# Designing a nanobody against a DUF1871 domain-containing protein

Target, a DUF1871 domain-containing protein: MKTEEILTRIINAWDPLALLAGGAPSNEYDIEIKVICKQVNAATNETQIAQIIYTTFREKTGIELNLLSCLKCAFIVVQEIKGNQQ

Starting nanobody, numbered sequentially along its chain: EVQLVESGGGLVQPGGSLRLSCAASDYISNIYWMGWYRQAPGKGREFVAAILVIGRTIYADSVKGRFTISRDNSKNTVYLQMNSLRAEDTAVYYCAALVSRDGIKLYWGQGTQVTVSS

The predicted pose of the binder on its target:
Amino acid sequence: MKTEEILTRIINAWDPLALLAGGAPSNEYDIEIKVICKQVNAATNETQIAQIIYTTFREKTGIELNLLSCLKCAFIVVQEIKGNQQ
Amino acid sequence: EVQLVESGGGLVQPGGSLRLSCAASDYISNIYWMGWYRQAPGKGREFVAAILVIGRTIYADSVKGRFTISRDNSKNTVYLQMNSLRAEDTAVYYCAALVSRDGIKLYWGQGTQVTVSS
């Protein structure tokens, strides 16, 4: 499973702006996902991914997400990326 | 606490237009987005449109191209311009605001009735 597909599933399930639960189109986070995906590889750790998520959402939405929530998301992302390598 | 005050609903013929307004309280600056939901009789509340703090807009597929959400940068007021109205747009329209304070909460206005009928 490609990194973009992993990010899409995890970020859409997280729904940090509560848009998808309300019925907004399911591709609404695709802009953020693509920017995050370009900066994430197998060597990127949870702290780096959390910062990438935070910065990307701030730049693309103007919203400063909770950093601990970004870190929680980042741990799931790293876990899924490592799981696909096994 | 966020207070949302809506206006602009009414009765209109198919193909007509209405403009809804919603003003939020002045002392809440941590609003993530403001937007509109609607609820037709006997149905669940559904998303219509939202505008993010940076100005990015989001629309339900059913209204895209017909509805336009906008805001007044200085007033915490959002507008929904509804053009080419159809009978299936008949609903109570609710202003909504997503606010981040002690957690993420979605706040609702009182609702304004939009009726599209011949």

All structures and binding outcomes here are computed predictions, not experimental measurements.

## CDR2 and its neighbours

Problem: With the starting nanobody as the reference, is the I58S design better, worse or the same at binding the target?

Solution: It is predicted to be worse. The binder's I58 packs against the target's L19 and E28. Serine trades that packing for a hydrogen bond to E28, while the binder's F47 gains contact with the target's P25. These gains apparently do not repay the lost hydrophobic surface.

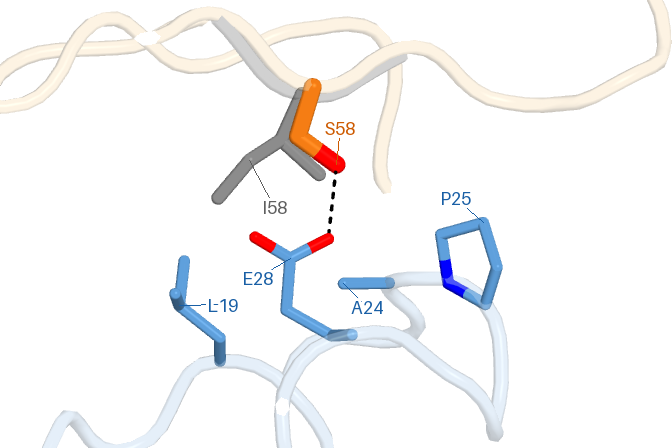
I58S near target L19, A24, P25 and E28, with the old side chain gray, the new one orange and the target's residues blue. Throughout, dashed lines are the polar contacts of just the one model drawn; the discussion ignores those that don't recur across predictions.

Problem: Explain whether the I54L design gains or loses affinity compared with the reference.

Solution: Neither; predicted affinity is about the same. Leucine keeps isoleucine's packing on the target's T61 and G62 and adds a backbone-to-backbone hydrogen bond with T61. However, the binder's R56 loses its hydrogen bonds to the backbone of target E28 and K60. The changes may offset each other, and I54 stays.

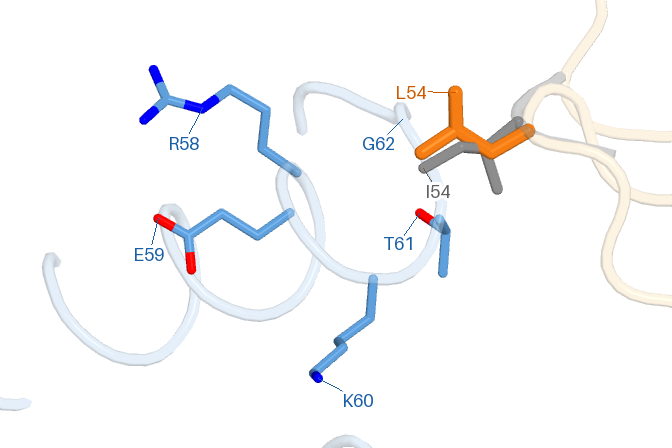
I54L beside target residues R58 to G62.

Problem: Would Y32F, I54L and L98F together leave the nanobody binding any differently from the reference?

Solution: Yes, more weakly, according to the prediction. Each position keeps its target partners: L17 and I63 for residue 32, T61 and G62 for 54, and L17 and A18 for 98. The binder's R56 again loses its backbone hydrogen bonds, this time with no new bond at 54. That loss or the bulk of F98 could matter, but no single mutation can be blamed.

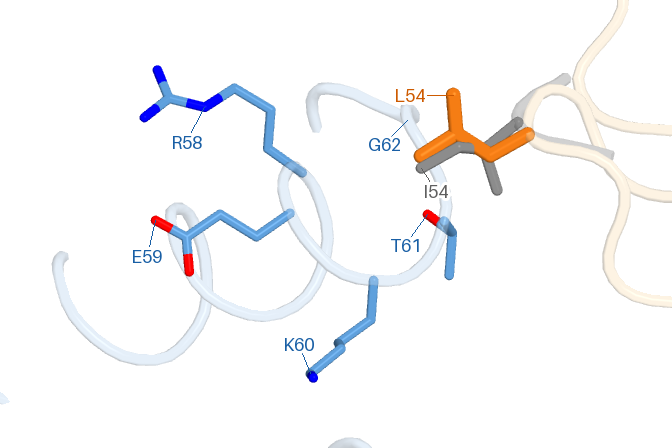
I54L, one of this design's mutations, beside target K60, T61 and G62.

Problem: True or false: with L52F, the nanobody no longer binds as well as the reference.

Solution: True, it is expected to bind less well. The binder's L52 rests on the target's T61, whereas phenylalanine leaves T61 for L17, L19 and I63. These partners suit an aromatic ring chemically, so the problem may be its size or shape.

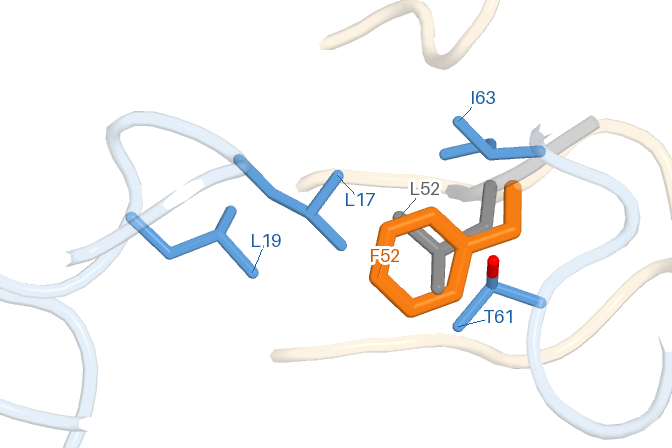
L52F among target L17, L19, T61 and I63.

Problem: Is the Y59W design better, worse or the same as the reference?

Solution: It is predicted to be about the same. Tyrosine and tryptophan both just graze the target's P25, so the larger ring seems to have little to act on. The reference is unchanged.

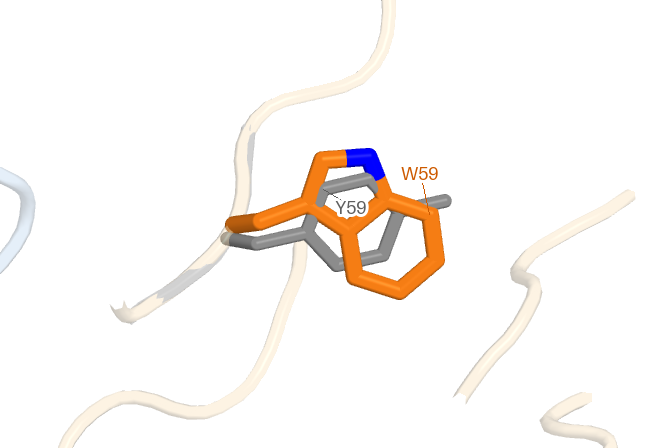
Y59W, with no target residue close enough to be drawn.

## Across the CDR loops

Problem: Does the L106D design gain or lose affinity compared with the reference?

Solution: It gains predicted affinity. Neither leucine nor aspartate at this CDR3 position makes steady contact with the target, and the binder's L98 even loses its packing on target L17. The contacts do not explain the gain. L106D becomes part of the reference.

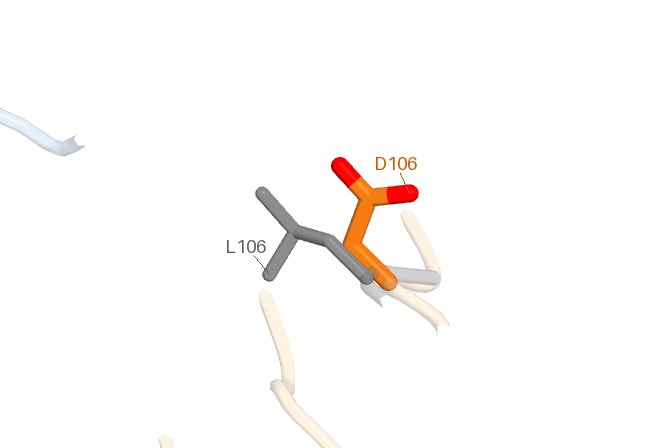
L106D, with no target residue close enough to be drawn.

Problem: Would Y32W, I54N and R56S together change how the nanobody binds?

Solution: Yes, it is predicted to bind far more weakly. In the reference, the binder's Y32 packs on target L17 and I63, and its I54 on T61. Its R56 forms salt bridges with target E28 and E32 and hydrogen-bonds to the backbone of E28 and K60. The new design cannot be placed reliably on the target. Serine lacks arginine's charge and reach, a plausible cause, though the other mutations may contribute.

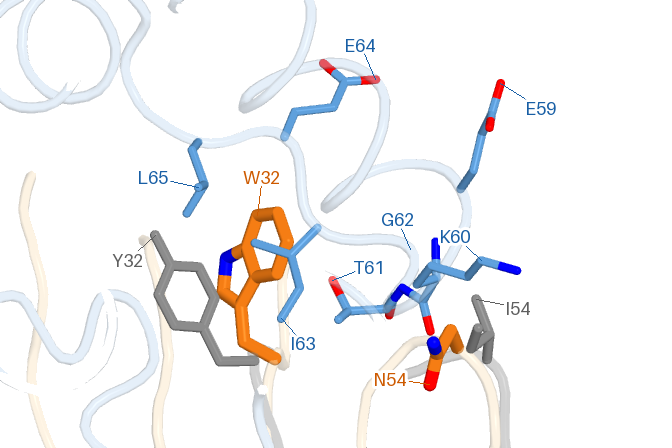
Y32W and I54N, laid onto the reference pose, near target residues E59 to L65.

Problem: True or false: with S29P, the nanobody no longer binds as well as the reference.

Solution: False; it is expected to bind about as well. Neither residue at this CDR1 position has a steady target partner, and the loop appears to tolerate proline's rigid backbone. S29 stays.

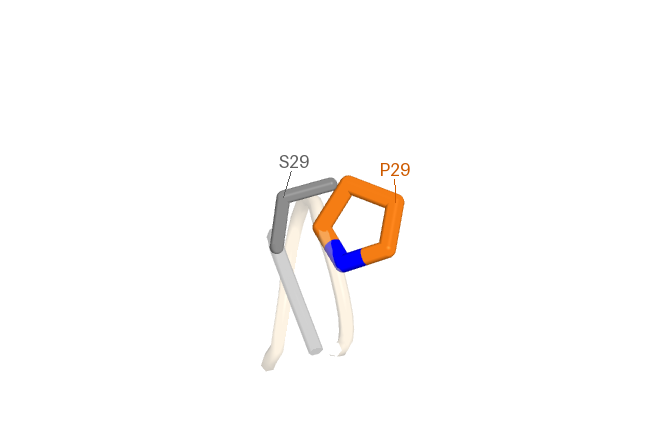
S29P, with no target residue close enough to be drawn.

Problem: Is the L52K design better, worse or the same as the reference?

Solution: It is predicted to be far worse. Leucine packs on the target's T61, but with lysine no dependable binding arrangement emerges. Burying a charge near the target's hydrophobic residues is probably costly. Together with L52F, this suggests that both shape and nonpolar character matter here.

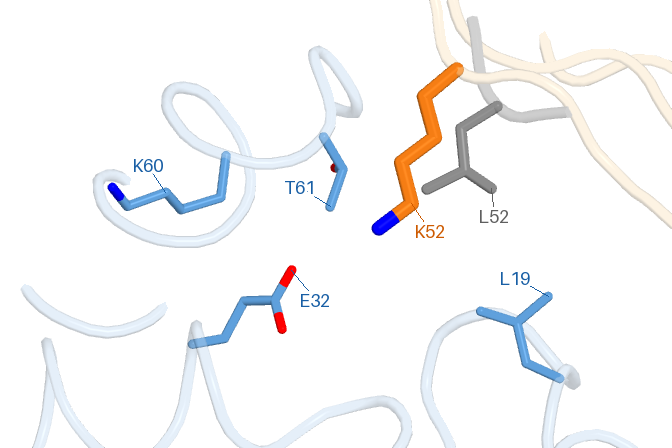
L52K near target L19, E32, K60 and T61.

Problem: Explain whether a design with Y32V, R56F and I58F gains or loses affinity.

Solution: It loses a great deal of predicted affinity, and its position on the target becomes uncertain. Valine offers less surface than tyrosine to target L17 and I63. F56 cannot form salt bridges with target E28 and E32, and F58 puts a bulky ring where isoleucine meets target L19 and E28. Their separate effects cannot be distinguished.

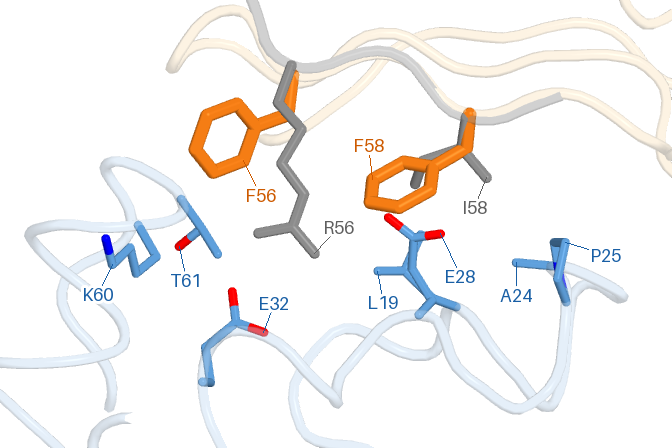
R56F and I58F, laid onto the reference pose, near target L19, E28, E32 and K60.

## CDR1

Problem: Would N30G, I31L and Y32F together leave the nanobody binding any differently?

Solution: Yes, more strongly in the prediction. Binder position 30 has no steady target contact before or after. L31 brushes the target's I63, which I31 does not steadily reach. F32 keeps tyrosine's packing on target L17 and I63, a nonpolar patch with no evident need for a hydroxyl. Glycine may let the loop settle differently, but the credit belongs to the group. All three mutations enter the reference.

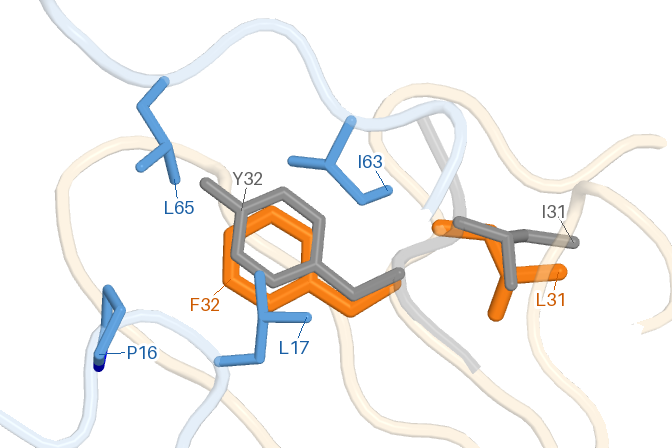
Y32F and I31L near target P16, L17, I63 and L65.

Problem: True or false: with M34R, the nanobody no longer binds as well as the reference.

Solution: False; predicted binding is about the same. Although it follows the binder's W33, which contacts target L17 and L19, position 34 makes no steady contact as either residue. It usually points into a nanobody's core, so this result is no assurance that the fold tolerates a charge there. M34 stays.

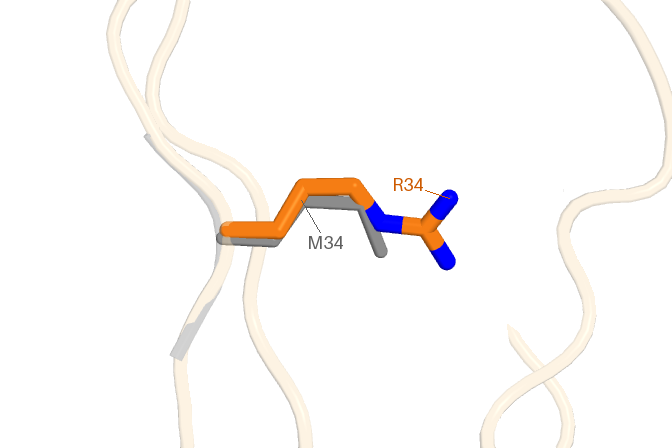
M34R, with no target residue close enough to be drawn.

## CDR2 at the target's helix and loop

Problem: Is the I54Q design better, worse or the same as the reference?

Solution: It is predicted to be far worse. Glutamine still packs on the target's T61 and G62 and even adds a hydrogen bond to the G62 backbone, so the contacts alone do not explain the drop. Since leucine is tolerated here, the site may favor a nonpolar side chain, with the new bond failing to repay the cost of stripping water from an amide.

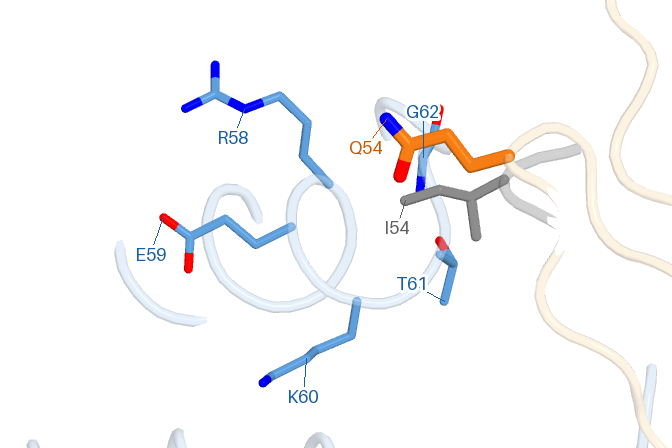
I54Q beside target residues R58 to G62.

Problem: Does the R56L design gain or lose affinity compared with the reference?

Solution: Predicted affinity falls sharply, and no reliable complex is found. Leucine can replace neither arginine's salt bridges to target E28 and E32 nor its hydrogen bonds to the backbone of E28 and K60. This single mutation shows that replacing R56 can by itself undo the modelled interface.

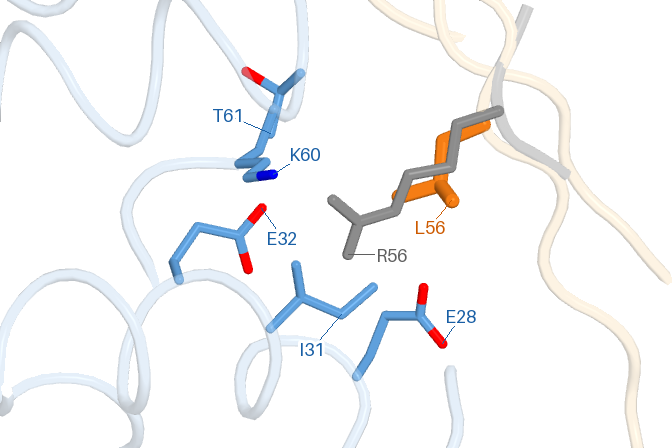
R56L, laid onto the reference pose, near target E28, I31, E32, K60 and T61.

Problem: Would R56Y leave the nanobody binding any differently?

Solution: Yes, it is expected to bind far more weakly, again without a trustworthy placement on the target. Tyrosine is large and can donate a hydrogen bond, but it is uncharged. The target's E28 and E32 appear to need a positive partner with several donors, as arginine provides.

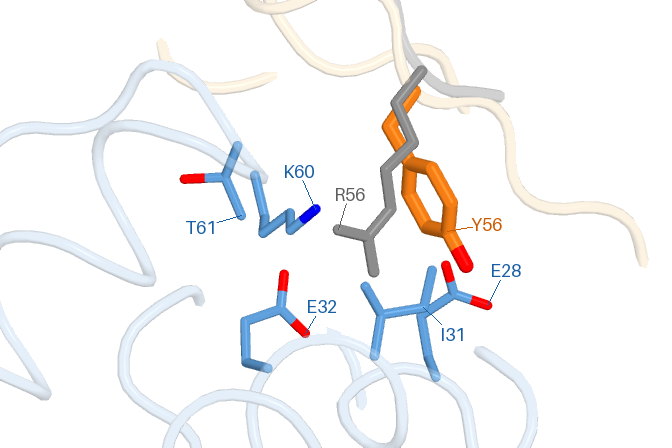
R56Y, laid onto the reference pose, near target E28, I31, E32, K60 and T61.

## CDR3

Problem: True or false: with L98I, the nanobody no longer binds as well as the reference.

Solution: False; it is predicted to bind better. The binder's L98 packs on target A18, whereas isoleucine only lightly touches L17 and A18. Meanwhile, the binder's W33 gains packing on target G22. The differently branched side chain may let its neighbours seat more closely. L98I is kept.

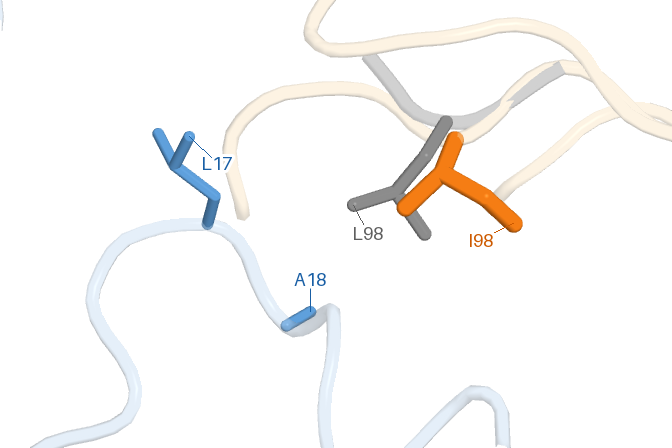
L98I beside target L17 and A18.

## What this target wants from a binder

The best design carries N30G, I31L, Y32F, L98I and L106D. It is predicted to bind far better than the starting nanobody, with a confidently modelled interface.

Final sequence: EVQLVESGGGLVQPGGSLRLSCAASDYISGLFWMGWYRQAPGKGREFVAAILVIGRTIYADSVKGRFTISRDNSKNTVYLQMNSLRAEDTAVYYCAAIVSRDGIKDYWGQGTQVTVSS

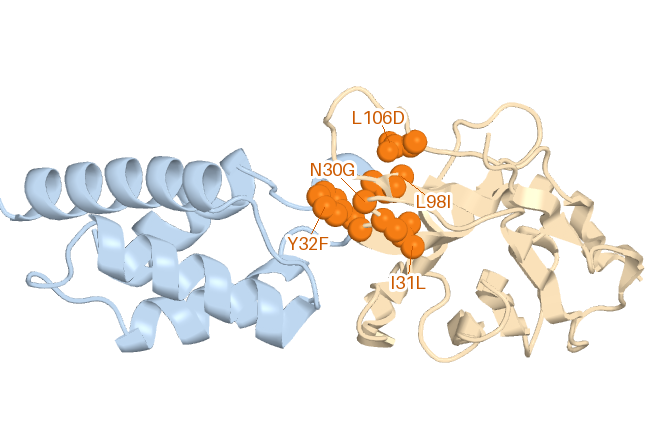
The final complex, with the target pale blue, the binder pale orange and the side chains that differ from the start as orange spheres.

The predictions favor arginine at binder position 56, pairing with target E28 and E32 and bonding to the backbone of E28 and K60. Every design that replaces it fares far worse. Around it, they favor medium-sized aliphatic side chains: L52 on target T61, isoleucine or leucine at 54 on T61 and G62, and I58 on L19 and E28. The binder's V53, never varied, covers target G62 and I63.

Aromatic residues carry the rest of the modelled interface. The binder's F32 covers target L17 and I63, and its W33 bonds to the L17 backbone while packing on L19 and G22. In the framework, Y37 packs on and hydrogen-bonds to target G22, and F47 lies on G23 and A24. Of these four positions, only 32 is varied. At the margins, the predictions favor I98 and D106, despite little or no direct contact.

They disfavor a ring or a positive charge at binder position 52, glutamine at 54 and serine at 58. At those last two positions, a new hydrogen bond does not make up for losing a hydrophobic side chain.